The target is a helix-turn-helix domain-containing protein from Longimicrobium sp.

Target sequence: MMDGDMTWDEYMARRLQEPGYAAAHAVGRPFSNLTLNVWSLRETKGVTQEQLAEAAKTTRRRIASIERDEVNPTLLTISRIAFALGVTASDLLAEPDKAVIASARAVVEARIATWSVRRRGARGLLDEAEKQSKAPAARRRRAAA

Starting minibinder: SEEADYLRASVLALMREDPAFARRILALYEEMVSTLEDPEEDREFVAILKSAVERVEREEAAQ

This is the structural model for those sequences.
């Protein structure tokens, strides 16, 4: 995929404008929804992957795979997990609540922040330079001297 | 580990949910690949980002 001369950034900027790429993202959303909803509900109830697996008559490995978005589980498996979590299969496939999305984003942002602290000098300088070069013309145009 | 797995899945989910976030993650990945000086800890996080990006690309290719 990234084997050519193109940088990853150039490649993805082009691909995100393509209708076919947007469709692939949309097809994947139910699986991402499932992953986030299962993880969120399990954490809210304070149960382990093993405990959920037992309740849903499946394996801990299957629960872990779902929470990694690495499996296409059967509707039966999804229904059993939903029942064990006290919700419907439709609830698990639905767009997560804004709070669930916010929690997932916070996890990712915290990890980025941890990495950024280790690299704060270099990353901070790069972010500032990028903002200077891409800021609205009124603020950075010709005044950068 | 469960934290690493959830982090990877969260990145993937957010990339699919929000194109602006996807652009941020792609830019971050490019920076991390170009500046690897502390490989073990950075390699795990880089691998997480790479895995999420490759998963979306693989799914796009199957469309």
């Amino acid at each position: 995929m990234m084997d050519g001369d193109m940088t990853w950034d150039e490649y993805m900027a082009r691909r995100l404008q393509e209708p076919g790429y947007a469709a692939a993202h949309a097809v994947g959303r139910p699986f991402s929804n499932l992953t986030l909803n299962v993880w969120s509900l399990r954490e809210t109830k304070g149960v382990t992957q093993e405990q959920l697996a037992e309740a849903a008559k499946t394996t801990r490995r299957r629960i872990a795979s779902i929470e990694r978005d690495e499996v296409n589980p059967t509707l039966l498996t999804i229904s059993r997990i939903a029942f064990a979590l006290g919700v419907t299969a439709s609830d698990l496939l639905a767009e997560p609540d804004k709070a669930v999305i916010a929690s997932a984003r916070a996890v990712v942002e915290a990890r980025i922040a941890t990495w950024s602290v280790r690299r704060r000098g270099a990353r901070g300088l790069l972010d500032e330079a990028e903002k200077q070069s891409k800021a609205p013309a009124a603020r950075r145009r010709r005044a950068a001297a | 580990s469960e934290e690493a797995d959830y982090l990877r899945a969260s990145v993937l989910a957010l990339m699919r949910e929000d194109p602006a976030f996807a652009r941020r993650i792609l830019a971050l990945y490019e920076e991390m690949v170009s500046t690897l000086e502390d490989p073990e800890e950075d390699r795990e996080f880089v691998a997480i980002l790479k895995s999420a990006v490759e998963r979306v690309e693989r799914e796009e290719a199957a469309q």

All structures and effects of sequence changes described here are inferred from computational predictions, not measured.

The first variant makes the change D5E in binder helix 1, where D5 forms a salt bridge with target R68. Predicted binding is much weaker, and the binder cannot be placed reliably. The charge is conserved, so glutamate's extra length may be the problem. The starting design remains the baseline.

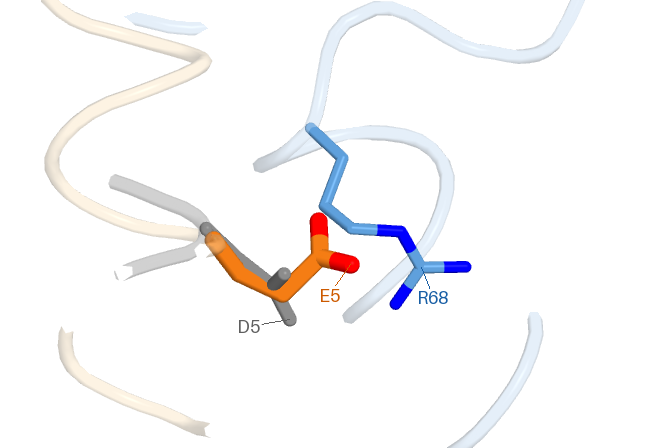
D5E beside target R68, overlaid on the earlier pose, with the old side chain gray, the new one orange and target residues blue. Here and below, any dashes link polar atoms that lie close in one sampled model; the text follows the consensus of the predictions, so the two can differ.

L7Q and A9S come together in helix 1. L7 lies against target V107, V108 and R111, while A9 only grazes T35, E67 and R68. The predicted effect is strongly negative, leaving no dependable pose. A polar amide probably suits the two valines poorly, though A9S may contribute.

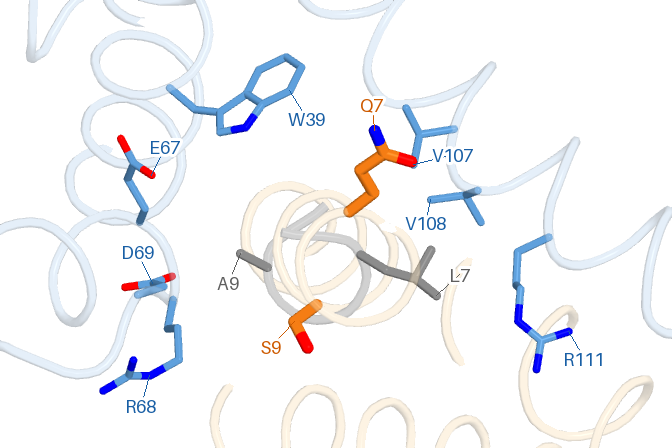
L7Q and A9S overlaid on the earlier pose, near target E67, R68, V107, V108 and R111.

E59P replaces a glutamate near the end of helix 3 that scarcely reaches target A24. Predicted affinity is higher, and this becomes the baseline. The proline rests against target Y21, A24 and H25, a patch that may prefer a compact, uncharged ring. The pose also shifts, giving binder E31 and D42 salt bridges to target R119 and R111 respectively, so the benefit need not be local.

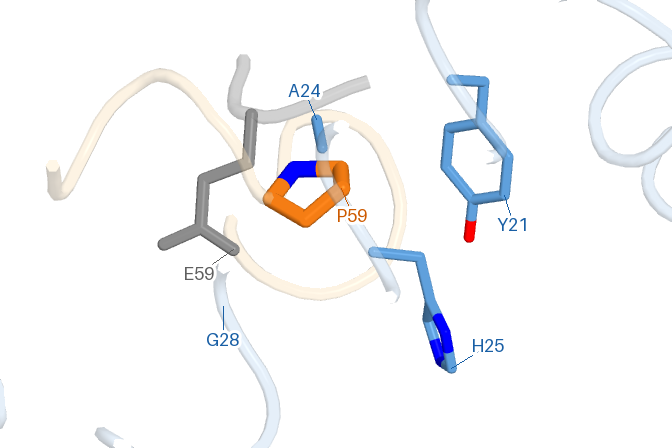
E59P with target Y21, A24, H25 and G28.

The next variant combines R16M in helix 1 with L28F in helix 2. R16 hydrogen-bonds to target S32, and L28 sits on target I112 and W115. Predicted affinity is far lower, with no trustworthy pose. Methionine cannot replace arginine's polar contact and phenylalanine may crowd its neighbors, but their effects cannot be separated.

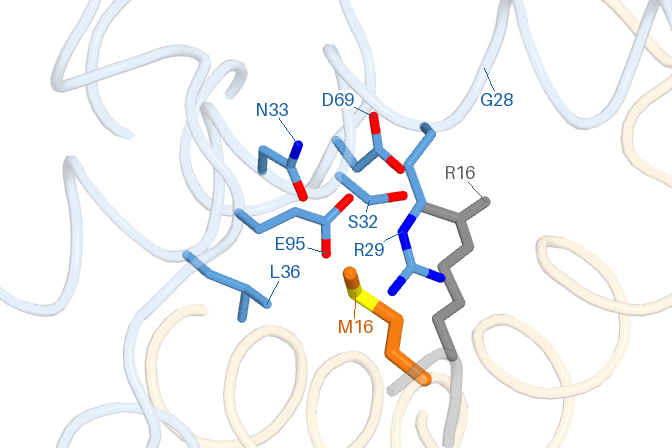
R16M with target G28, R29, S32 and D69.

M32S shortens a helix 2 side chain that touches target W115. Predicted binding is essentially unchanged, and the baseline keeps methionine. Serine still reaches W115, and binder D38 gains a salt bridge to target R119. A long hydrophobic side chain seems dispensable here.

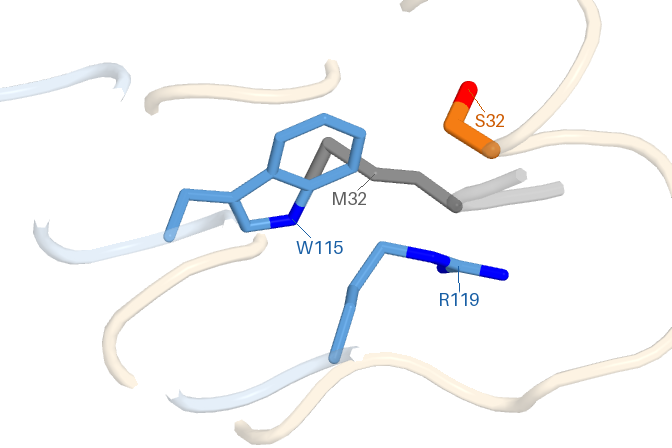
M32S with target W115 and R119.

E17Q removes a charge at the end of helix 1, where E17 just brushes target I101. The predicted effect is positive, and Q17 joins P59 in the baseline. Glutamine lies along target R29 and hydrogen-bonds to N33. Its amide can donate as well as accept hydrogen bonds, which may suit this polar patch.

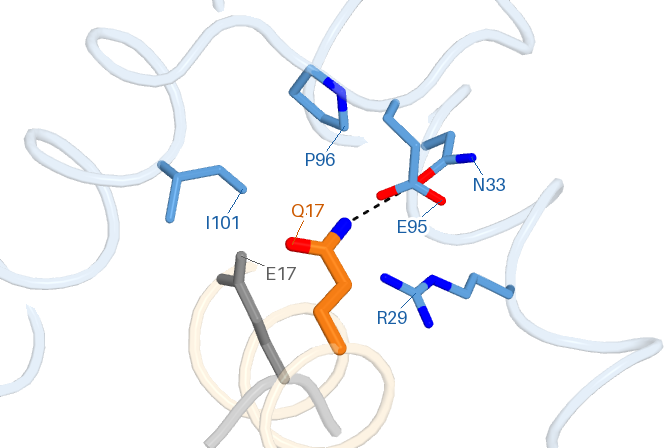
E17Q with target R29, N33, E95 and I101.

R8Q replaces a helix 1 arginine that hydrogen-bonds to the backbone of target R68. Predicted affinity stays about level, and the change is not kept. Glutamine only skims target R68 and E70, suggesting that the lost bond contributes little.

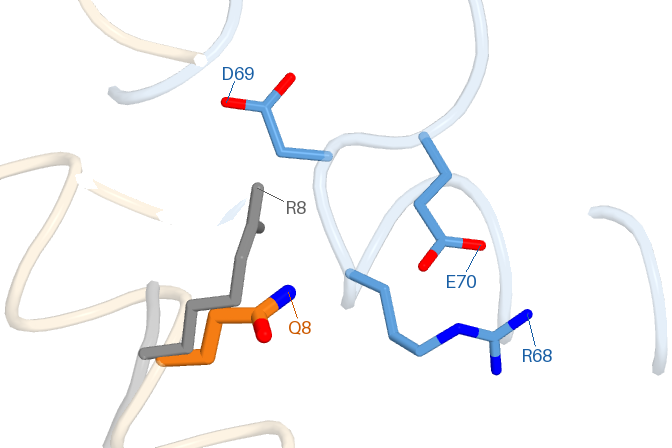
R8Q with target R68, D69 and E70.

F45Y adds a hydroxyl to a helix 3 ring nestled against target R111, I112 and W115. Predicted binding is far weaker, and the model finds no convincing arrangement. The hydroxyl may lack room or a hydrogen-bond partner among these side chains.

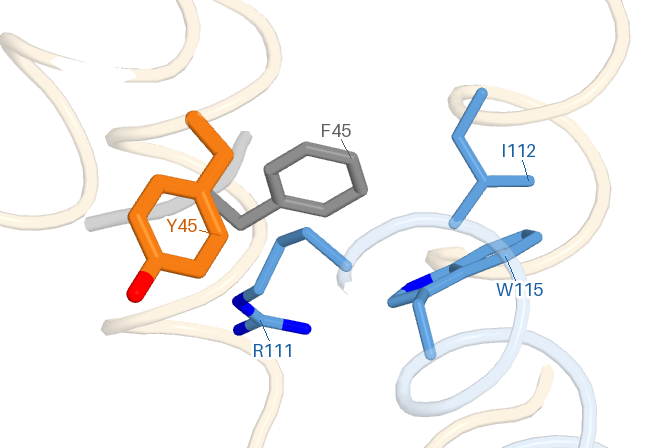
F45Y overlaid on the earlier pose, with target R111, I112 and W115.

Farther along helix 3, E57W replaces a glutamate that forms a salt bridge with target R15. The predicted effect is neutral, so E57 stays. Tryptophan spreads across target M12, R15 and Y21, and this packing may roughly repay the lost charge pair.

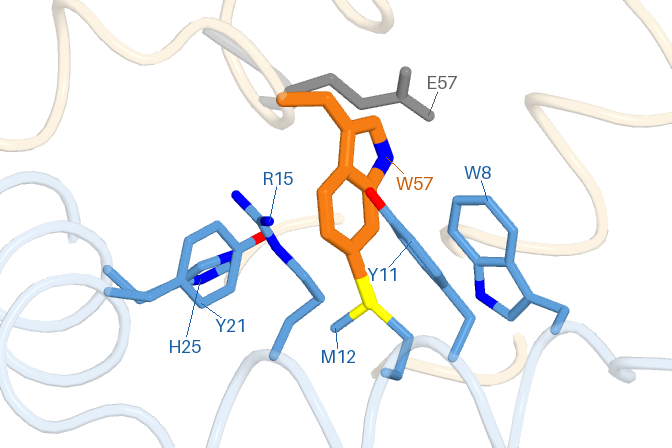
E57W with target M12, R15 and Y21.

R8N and S10F both alter helix 1, where R8 bonds to the backbone of target R68 and S10 touches target A104. Predicted affinity is lower. N8 holds no stable contact, while F10 meets target L36, W39, A104 and V107. The pose shifts, separating binder Y6 from target V107 and binder L12 from target D69. Since R8Q is tolerated, the bulky ring is the likelier cause, though asparagine is not tested alone.

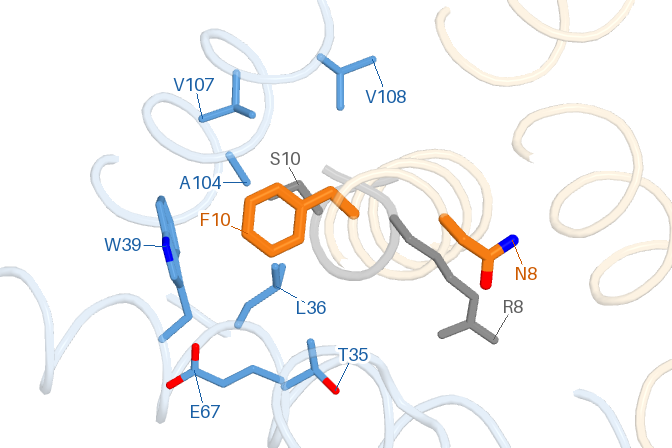
S10F and R8N with target L36, W39, E67, A104 and V107.

V11T in helix 1 is paired with R23H in helix 2. V11 contacts target V108, and R23 lies against target M12 and forms a salt bridge with D9. The predicted effect is sharply negative, and the binder's placement becomes uncertain. A hydroxyl in a nonpolar contact, the loss of the salt bridge, or both could be responsible.

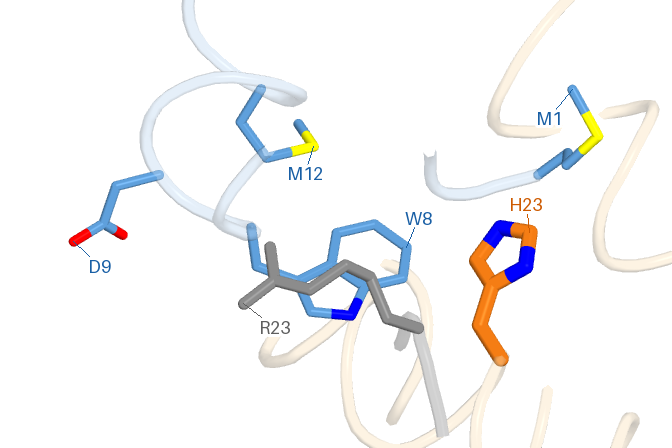
R23H with target W8, D9 and M12.

L7M changes the leucine facing target V107, V108 and R111. There is little difference in predicted binding, and leucine is retained. Methionine reaches the same residues. Together with the variant containing L7Q, this suggests that hydrophobic character matters more here than exact shape.

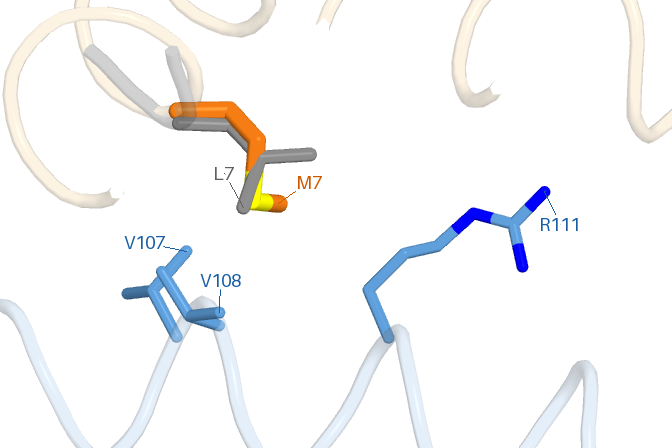
L7M with target V107, V108 and R111.

E30N replaces a helix 2 glutamate resting on target W8. Predicted affinity is about the same, and the baseline stands. Asparagine also touches W8, so the negative charge appears unnecessary.

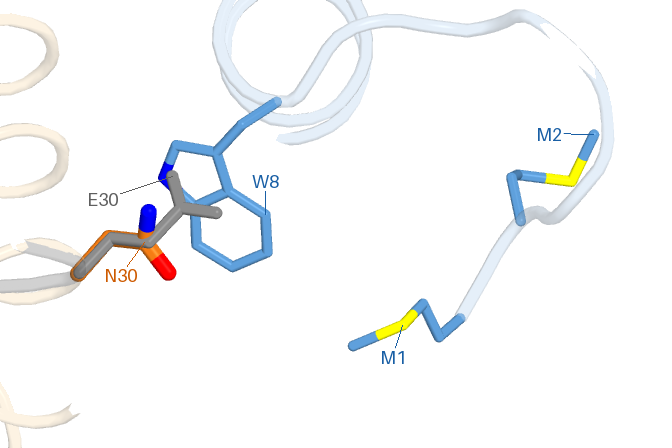
E30N with target M1, M2 and W8.

E30L comes with P59E, which restores the starting residue at 59. In the baseline, E30 touches target W8 and P59 touches target A24. Predicted binding is stronger, and both changes are carried forward. L30 settles against target D9, A13 and L16, while nearby binder P19 gains target A22 and binder R23 gains target L16. E59 only grazes target G28 and F31. Leucine plausibly seats helix 2 on this largely nonpolar surface in a way asparagine does not, making the proline's earlier help unnecessary, but neither change is isolated.

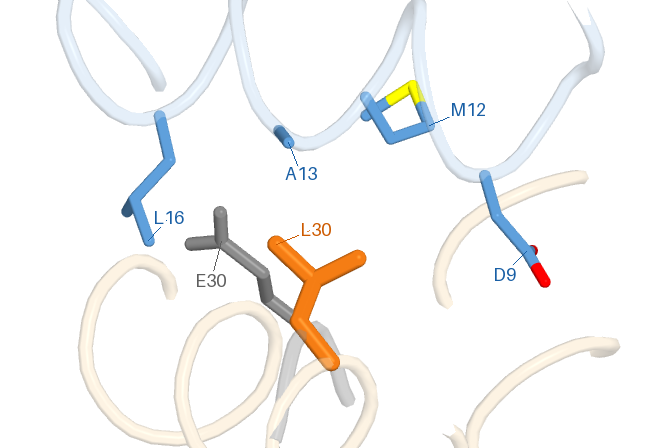
E30L with target D9, M12, A13 and L16, the old binder overlaid on the new pose.

L12Y enlarges a helix 1 residue that leans on target D69. The predicted effect is negative. Tyrosine keeps that contact, but binder P19 loses target A22 and binder Y29 loses its hydrogen bond to target D9. Other contacts form elsewhere, so the contacts offer no clear explanation.

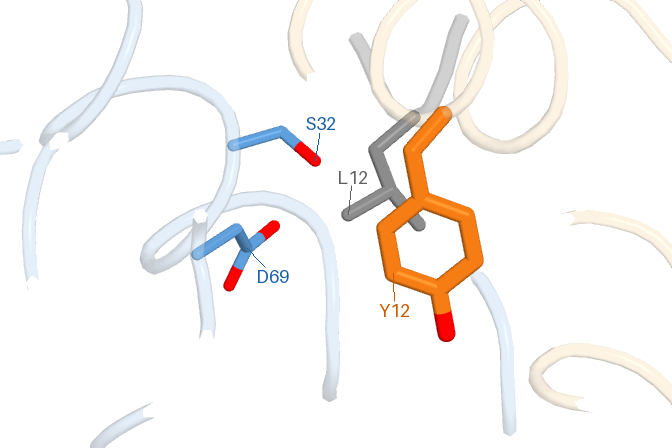
L12Y with target S32 and D69.

P19Y replaces the proline at the start of helix 2, next to target A22. Predicted affinity is much lower, and no reliable pose emerges. Proline may help set the turn into this helix, or tyrosine may be too large for the site.

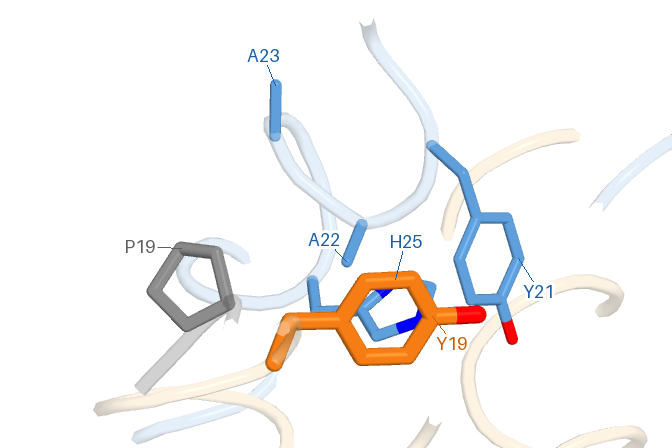
P19Y overlaid on the earlier pose, with target Y21, A22, A23 and H25.

Y6F removes the hydroxyl from a helix 1 tyrosine lying against target W39 and V107. Predicted binding is weaker. Phenylalanine keeps both contacts and adds target A104, so local packing does not explain the result. Farther away, binder Y29 loses target D9 and binder R23 loses its bond to the backbone of target E18, which may reflect poorer seating of helix 2.

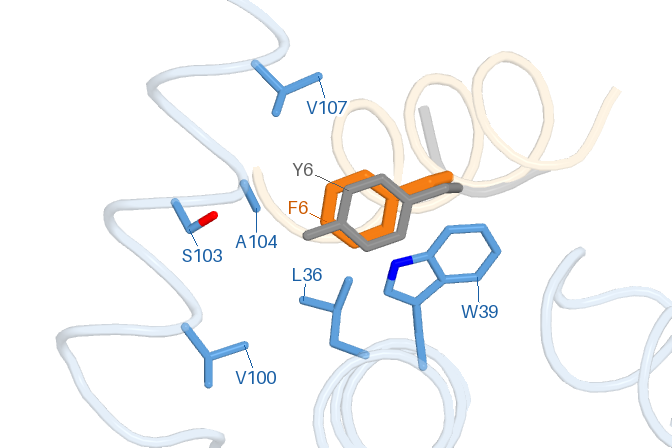
Y6F with target W39, A104 and V107.

L26R in helix 2 accompanies K50H in helix 3. L26 contacts target M12, L16 and Y21, and K50 contacts target W8. Predicted affinity hardly moves, and neither change is kept. Neither new side chain engages the target steadily. Gains elsewhere, including a salt bridge from binder E2 to target R42, may compensate.

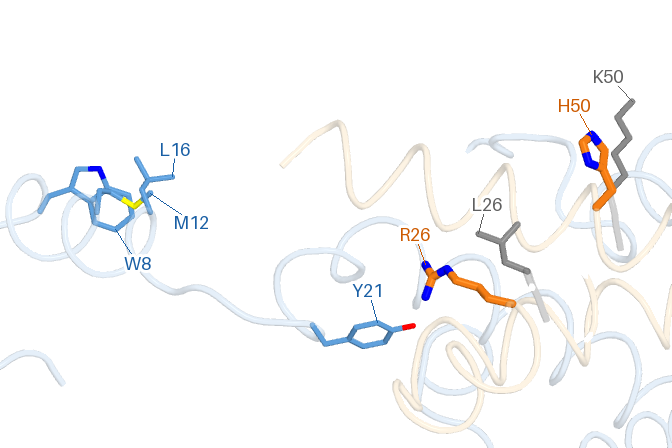
L26R and K50H with target W8, M12, L16 and Y21.

The best design overall is the baseline set by E30L and P59E. It differs from the start only by E17Q and E30L, yet its predicted binding is much stronger, and its interface is modelled with confidence.

Final sequence: SEEADYLRASVLALMRQDPAFARRILALYLEMVSTLEDPEEDREFVAILKSAVERVEREEAAQ

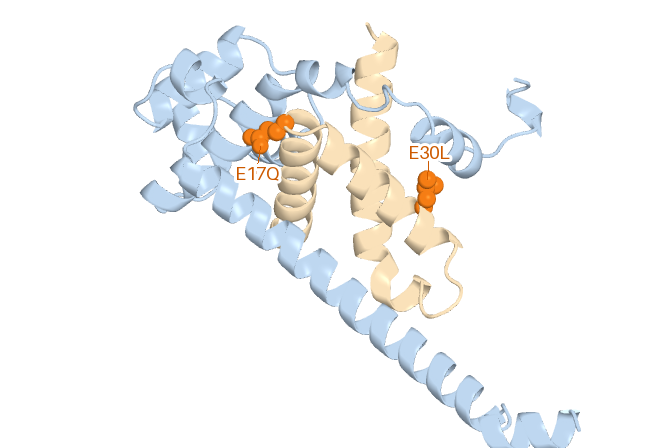
The final complex, with the target pale blue, the binder pale orange and the side chains from E17Q and E30L as orange spheres.

The predictions favor a binder that covers the target helix from A104 to W115 with nonpolar side chains. Binder L7, V11, L14, F21, L28 and F45 do this, with methionine also accepted at 7 and phenylalanine strongly preferred to tyrosine at 45. Against target W39 the preference reverses, and binder position 6 does better with tyrosine. A second patch, around target M12, A13 and L16, appears to favor leucine at binder position 30, with proline retained at 19.

Polar contacts surround this packing. The predictions favor the short acid D5 beside target R68 and neutral Q17 beside target R29. Binder R16 and R23 hydrogen-bond to the target and are worth keeping, although each is replaced only alongside another change. Binder positions 8, 26, 32, 50 and 57 show some tolerance. The changes to avoid are lengthening D5, placing tyrosine at 12, 19 or 45 and, less certainly, introducing polar groups at 7 or 11 or bulky rings at 10 or 28.